# Side-chain swaps in a minibinder against a PARP catalytic domain-containing protein

The target is a PARP catalytic domain-containing protein from Gnathostomata, or possibly one domain of it.

Target sequence: MLEEVTSFRSDIRGANMWAEDDLGPGAPPCLQSYIEPVCDQVYRMYHGTTREAAEQIKVSGFKQSSGGMLGRGVYLSRDLEKASRYPLDLPENQRVVLRVKVKVGKVKKIDRQYHPLQKTWHDQGYDTAWCPPGCGMVPSGLEEDCVWDPKRITVIDEICPKTQGAQSARRY

Starting minibinder sequence: NAALDRILARLVPPEDQEFIRRRRAAYDRGDYDAPEAIHEEWVQYTMREKGMSRAQAERYMNQAGTRVDEAEEADERARRQQ

Predicted structure:
Amino acid sequence: MLEEVTSFRSDIRGANMWAEDDLGPGAPPCLQSYIEPVCDQVYRMYHGTTREAAEQIKVSGFKQSSGGMLGRGVYLSRDLEKASRYPLDLPENQRVVLRVKVKVGKVKKIDRQYHPLQKTWHDQGYDTAWCPPGCGMVPSGLEEDCVWDPKRITVIDEICPKTQGAQSARRY
Amino acid sequence: NAALDRILARLVPPEDQEFIRRRRAAYDRGDYDAPEAIHEEWVQYTMREKGMSRAQAERYMNQAGTRVDEAEEADERARRQQ
């Protein structure tokens, strides 16, 4: 039967549930998210957010964040389960997932903290920064993409978060 | 940076703190070459002194940087609630 992993680490992350425990040893990330997006290809991605932000995005489109781990841009993931966990501080029934198409353009892999282009990849001609899963930068260990120009992103629809069914049912 | 120094003292082993401080300072001034050199110096140190493969060392170094970033974000949230 399905087993639940509930351990907390007692250091500075003791109150934080997002470390490796959120992933579980048997919960693989989306396999496609391990592959660097190919230049100028179109990818299906997901954005987990609040109801308020989702409604604004449907009306006016995405806006760049003012900052973040990969700098300014729109934060997305090819991993539906990753997006479905965000925002972390909301219960699942208050989360909204937008499914989108993204023309990724020129992609820069950022796989280390303080990579020289970590916040400046766009200034160097890149349209999307990609943080691969499992490299230690993202606390959940799941893939993250940052797209500079919101016009590259087309909202397809709104869907339900997908973490509850996958985690509570069984592994395949 | 006094705020960064407090976070480093709390969250990062002493042997790693100066690497992070140097890297942050170079990055903040837009010196792209220095962060690469500092990264290589730190990964070699970590492999040697902690007995890690390169992949293990880089993951370890990333996790340390992420802890610092999360703590800085938490401090910013606390200031906004004042």

All structures and effects on binding described here come from computer predictions, not from laboratory measurements.

## T66K

What happens when lysine replaces threonine 66 in the binder's helix 4? Predicted binding is reduced, so the starting design remains the running best.

T66 hydrogen-bonds to target Q113 and the backbone of G136 and M137, and rests against P139. With lysine, the binder cannot be placed with confidence. A long, charged side chain is probably a poor substitute for a small hydroxyl group so close to the target's backbone.

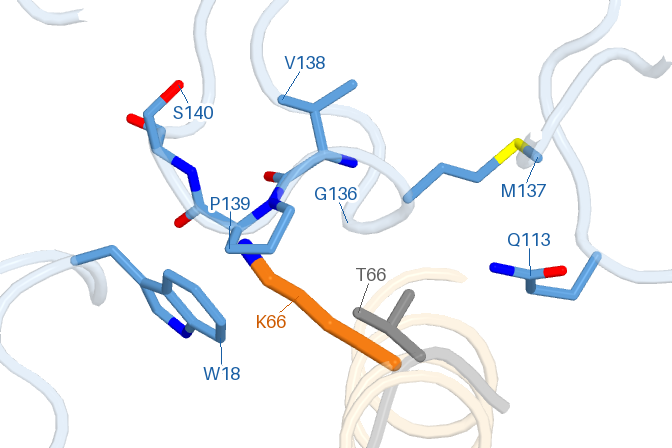
T66K laid onto the earlier pose, with the old side chain gray, the new one orange and target residues, including Q113, G136, M137 and P139, blue. These views use one predicted model apiece and draw its polar contacts as dashes; a bond that most other predictions lack is treated as absent in the text.

## L11M and D69Y

How does the binder fare with L11M in helix 1 and D69Y in helix 4? Predicted binding is greatly improved, and both swaps enter the running best.

Position 11 makes no lasting target contact with either side chain. D69 only grazes target Q113 and Y114, whereas Y69 lies against the target's M69 and hydrogen-bonds to its backbone. Binder R59 loses its hydrogen bond to the backbone of target G134. The tyrosine is a plausible source of the gain, but this variant cannot separate the swaps.

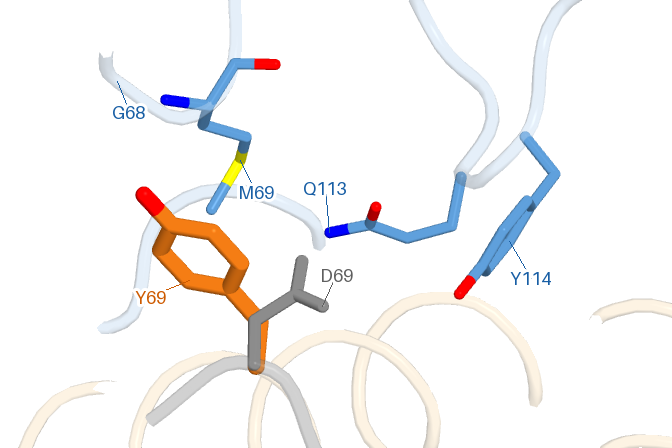
D69Y with target G68, M69, Q113 and Y114.

## E58K

What does reversing a helix 4 charge with E58K do? The variant underperforms badly in silico and is dropped.

E58 only brushes target C135, yet the lysine variant has no reliable predicted pose. The contacts do not explain so large an effect.

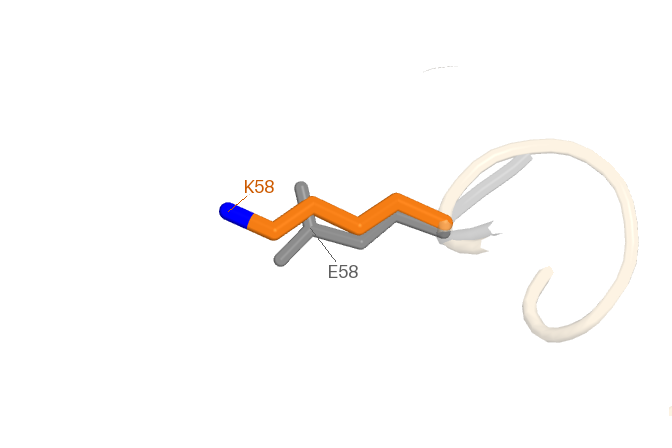
E58K laid onto the earlier pose, with no target residue near enough to be drawn.

## P35V

How does valine compare with proline at position 35 in helix 3? It is strongly favored by the calculation and joins the running best.

P35 has no consistent target contact, and V35 just reaches target Y114. Elsewhere, binder N62 gains packing against target Q113, while binder E36 loses it against target P116. These shifts seem small for such a gain. Proline lacks a backbone NH and restricts local geometry, so replacing it may let helix 3 settle better.

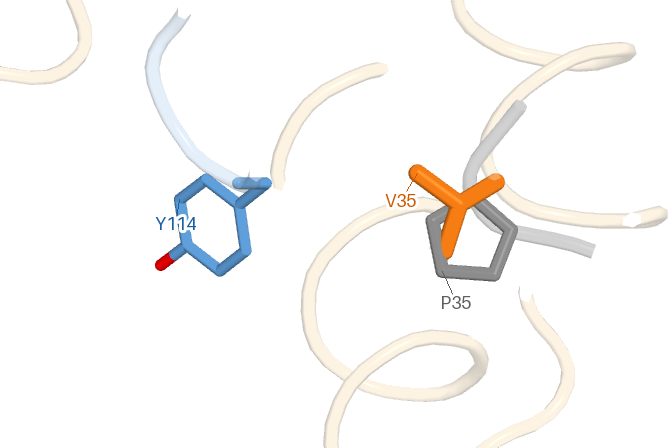
P35V beside target Y114.

## R59Y

Does R59Y in helix 4 make a difference? Predicted binding is essentially unchanged, and the running best keeps arginine.

R59 leans on target C135, while tyrosine spreads across G134, C135 and G136. Covering more of this loop brings no evident benefit.

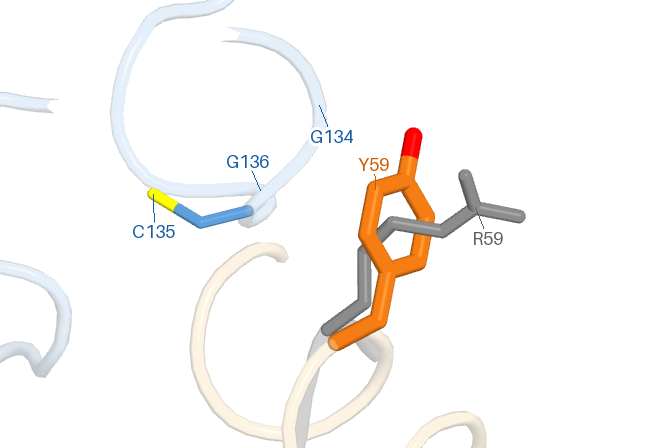
R59Y with target G134, C135 and G136.

## Y27W and N62Q

What comes of enlarging two side chains, with Y27W in helix 2 and N62Q in helix 4? The pair is predicted to destabilize the complex severely, and neither swap is kept.

Y27 sits against target Y114 and hydrogen-bonds to the backbone of H115. N62 hydrogen-bonds to the target backbone at D111, Q113 and C135, nestling against Q113, G136 and M137. The variant yields no trustworthy pose. Either larger side chain could upset closely spaced hydrogen bonds, and their effects cannot be told apart here.

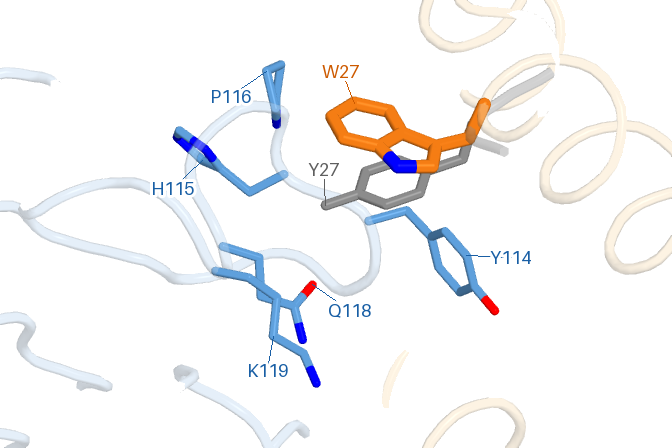
Y27W laid onto the earlier pose, near target Y114, H115, P116, Q118 and K119.

## G65Q

What if glycine 65 in helix 4 becomes glutamine? The swap is disfavored by the calculation, so glycine stays.

G65 scarcely meets target Q113. Glutamine presses against both Q113 and Y114, but binder Y27 loses its hydrogen bond to the backbone of target H115. The added side chain may crowd the loop and disturb its fit nearby.

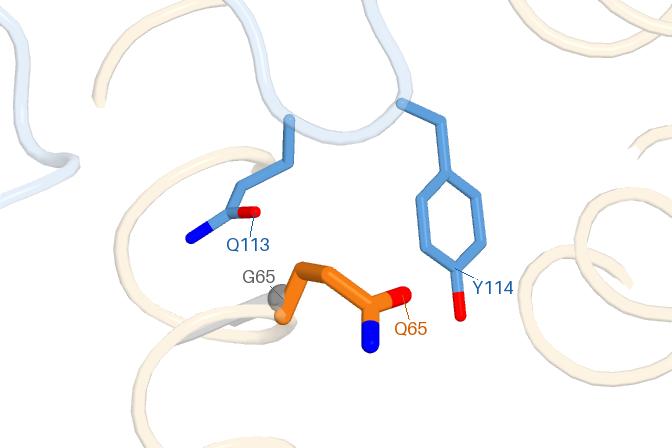
G65Q with target Q113 and Y114.

## N62Q and E70D

How does N62Q perform alongside E70D, also in helix 4? Predicted binding is sharply reduced, and both swaps are discarded.

E70 has only a glancing contact with target P139, while N62 ties into the target backbone at D111, Q113 and C135. The variant's placement is too uncertain to read new contacts. Both variants containing N62Q fare very poorly, which suggests that glutamine's extra carbon misplaces the amide, although neither tests it alone.

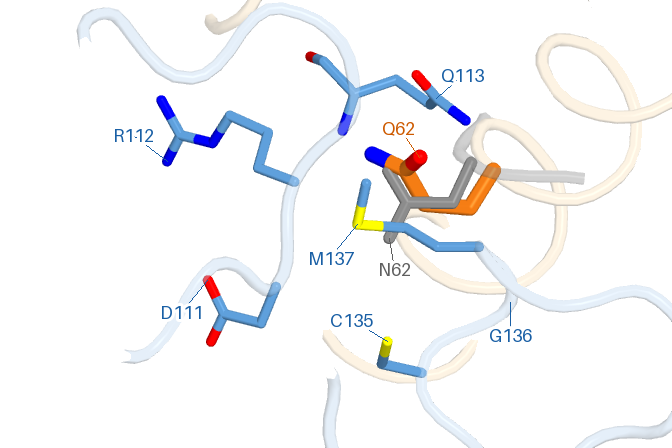
N62Q laid onto the earlier pose, among target D111, R112, Q113, C135, G136 and M137.

## H39I

What is the effect of isoleucine in place of histidine 39 in helix 3? This variant underperforms in silico, and H39 is retained.

Both side chains lie against target R112, so the contacts alone do not account for the difference. Histidine's flat, polar ring may suit arginine's charged end better than a branched hydrocarbon does.

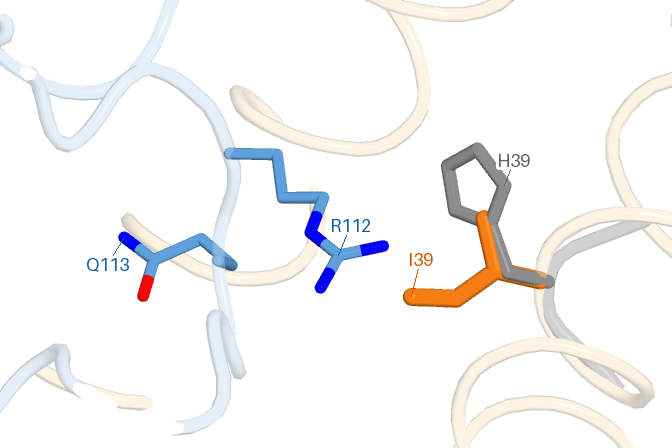
H39I with target R112 and Q113.

## R24E and R59P

What follows from replacing two arginines, with R24E in helix 2 and R59P in helix 4? Together they are predicted to destabilize the complex, so both arginines remain.

E24 still touches target Y114 but lacks the hydrogen bond that R24 makes to it. P59 trades arginine's packing against target C135 for faint contact with G134, C135 and G136. Proline could also strain helix 4, though either swap might be responsible.

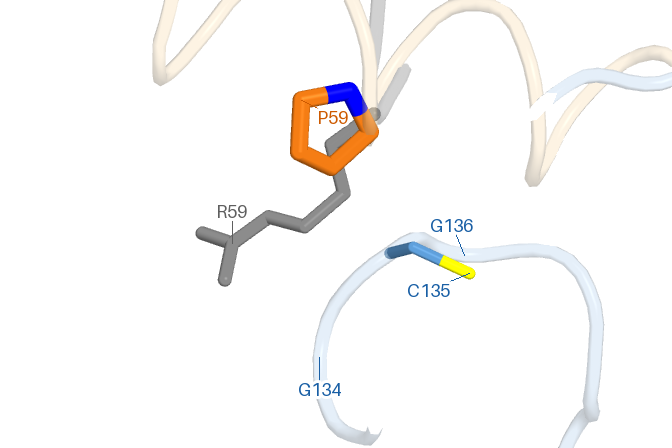
R59P with target G134, C135 and G136.

## R23M

How does methionine fare in place of arginine 23 in helix 2? It outperforms arginine in silico, and the variant becomes the running best.

Both residues contact target Y114. Methionine offers that aromatic ring a flexible, uncharged surface, which may be a better match. The gain comes even though binder R24 loses its hydrogen bond to target Y114 and binder N62 loses its packing against target Q113.

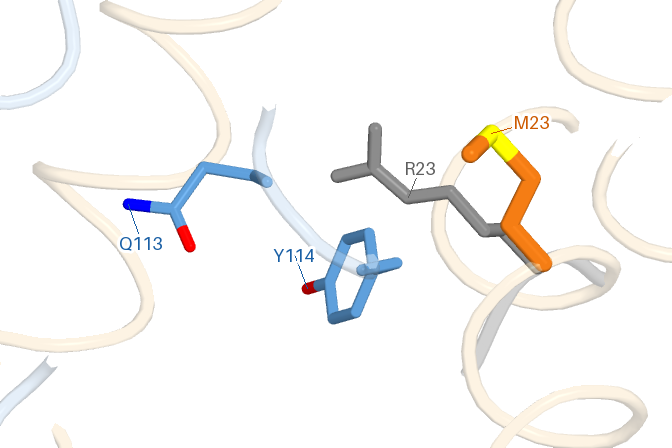
R23M with target Q113 and Y114.

## Y69E

What does glutamate do in place of the binder's Y69? Predicted binding is reduced, and tyrosine is carried forward.

Y69 covers target G68 and M69 and hydrogen-bonds to the latter's backbone. Glutamate still touches target M69 and forms a salt bridge with K119, but gives up the G68 contact and the hydrogen bond. Binder T66 gains a hydrogen bond to the backbone of target G136, and binder E70 settles against target P139. These additions apparently cannot make up for the tyrosine's fit.

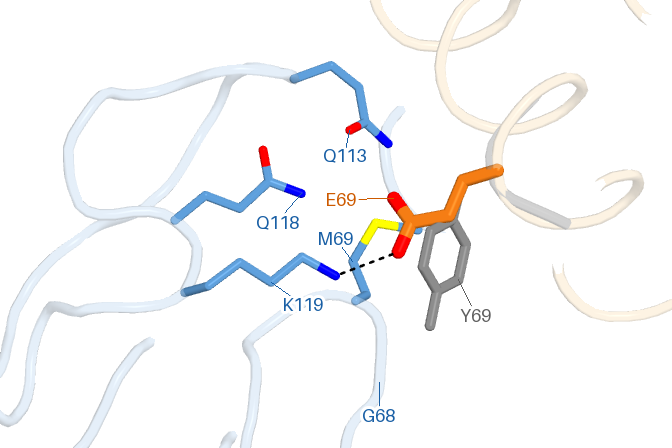
Y69E with target G68, M69, Q113, Q118 and K119.

## R59K

Does it matter whether position 59 holds arginine or lysine? R59K leaves predicted binding about the same, so the running best stands.

Lysine preserves the positive charge and the contact with target C135, and also reaches G134. As with tyrosine, extra contact here seems to count for little.

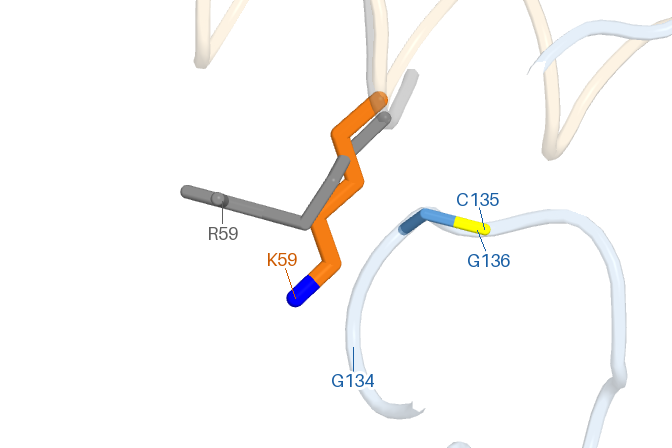
R59K with target G134, C135 and G136.

## Y32E and Y69R

What happens when two tyrosines become charged residues, through Y32E in helix 3 and Y69R in helix 4? The calculation disfavors the combination, and both tyrosines stay.

E32 touches target P116, as Y32 does. R69 keeps contact with target M69 and hydrogen-bonds to Q113 and the M137 backbone, but loses the G68 contact and the bond to the M69 backbone.

Other binder residues shift too. V35 gains contact with target P116, and T66 exchanges its hydrogen bond to target Q113 for one to the G136 backbone. Y27 and Q63 lose their bonds to the target backbone at H115 and G136, respectively. Arginine may compete with T66 for target Q113, but Y32E could also contribute.

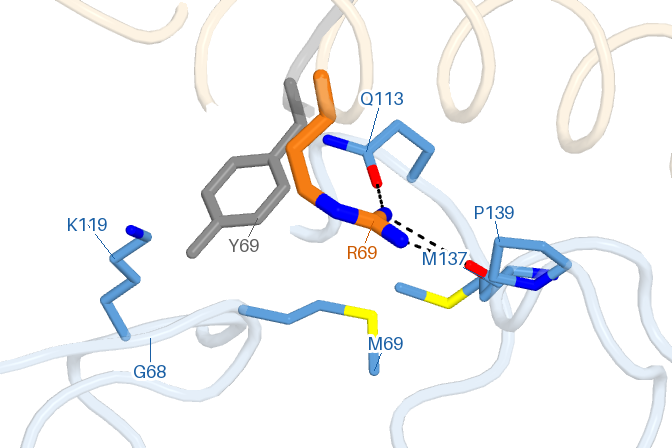
Y69R with target G68, M69, Q113, K119, M137 and P139.

## G65Y

How does an aromatic ring fare at position 65, with G65Y? It is predicted to destabilize the complex greatly and is not adopted.

Where glycine hardly reaches target Q113, tyrosine contacts Q113 and Y114. Binder N62 shifts its packing from target R112 to Q113, while binder R59 and T66 gain hydrogen bonds to the target backbone at G134 and G136, respectively. Glutamine is costly here and the bulkier tyrosine more so, suggesting that helix 4 needs clearance to lie close to the loop.

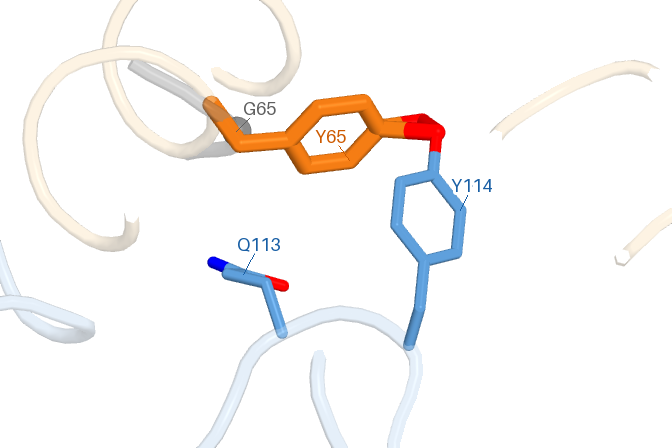
G65Y with target Q113 and Y114.

## E36I and T66K

What results from combining E36I in helix 3 with T66K in helix 4? The variant underperforms by a wide margin in silico and is set aside.

In the running best, E36 forms a salt bridge with target R112, and T66 hydrogen-bonds to target Q113 and the M137 backbone. The variant adopts a different pose, in which I36 meets target Y34 and K66 has no stable partner. Losing those polar anchors probably undermines the original arrangement. T66K is already unfavorable alone, so the share due to E36I is unknown.

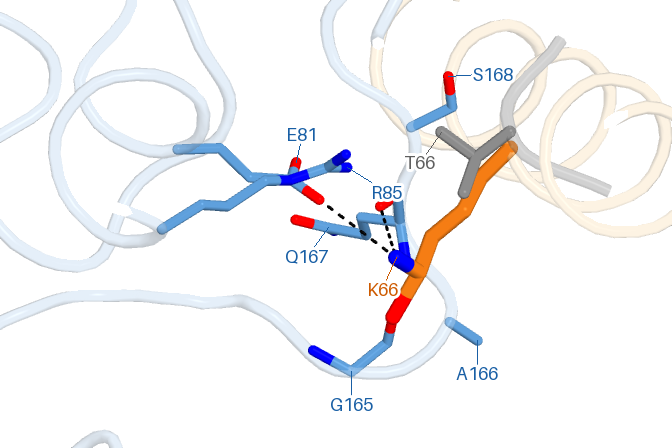
T66K with the old binder laid onto the new pose, near target E81, R85 and G165 through S168.

## V35F

How does phenylalanine compare with valine at position 35? Predicted binding is reduced, so valine remains.

V35 only skims target Y114, whereas F35 contacts R112, Y114, H115 and P116. Binder Y27 now rests against target H115 but loses the hydrogen bond to its backbone, and binder Y69 loses contact with target G68. The large ring may wedge into the interface at the expense of better-placed interactions.

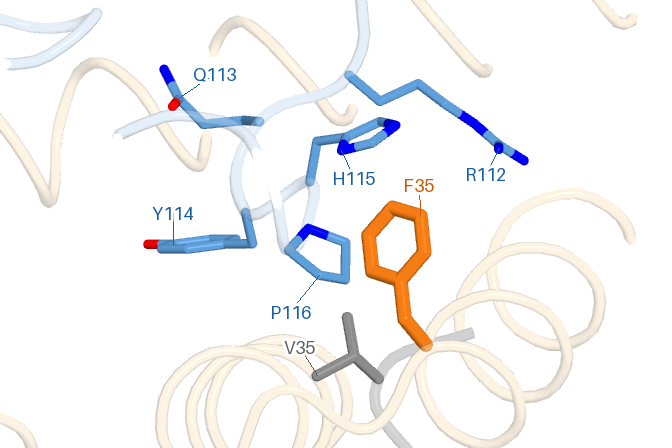
V35F with target R112, Q113, Y114, H115 and P116.

## The design with L11M, R23M, P35V and D69Y

The best design overall carries L11M, R23M, P35V and D69Y. It far outperforms the starting design in silico, and its interface is predicted with confidence.

Final sequence: NAALDRILARMVPPEDQEFIRRMRAAYDRGDYDAVEAIHEEWVQYTMREKGMSRAQAERYMNQAGTRVYEAEEADERARRQQ

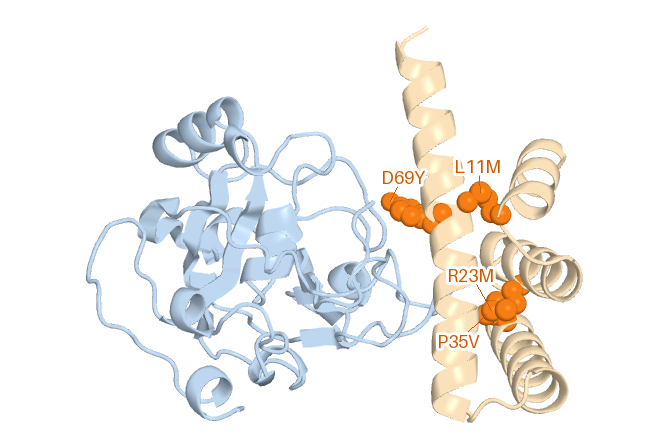
The whole final complex, with the target pale blue, the binder pale orange and the side chains changed by L11M, R23M, P35V and D69Y as orange spheres.

## What this target wants from a binder

The predictions favor a binder that meets the exposed backbone of the target's loops with short polar side chains. On helix 4, N62 hydrogen-bonds to the target backbone at D111, Q113 and C135, and T66 bonds to target Q113 and the M137 backbone. Binder Q63 adds a backbone-to-backbone bond with target G136. At binder position 69, tyrosine lying against target G68 and M69 is preferred to glutamate, despite the salt bridge that glutamate offers.

Helices 2 and 3 supply packing and a complementary charge. Binder M23, R24 and Y27 gather around target Y114, with methionine favored over arginine at 23, and Y27 also bonds to the backbone of target H115. Binder Y32 covers target P116, while the acidic E36 and the polar ring of H39 engage target R112. Valine is favored over both proline and phenylalanine at binder position 35, and position 59 accepts arginine, lysine or tyrosine about equally.

The calculations argue against bulk at binder position 65, lysine at 58 or 66, and isoleucine at 39. N62Q is also suspect, though it appears only in paired swaps. Across these variants, the predictions tend to favor preserving a close fit to the loops over simply touching more of them.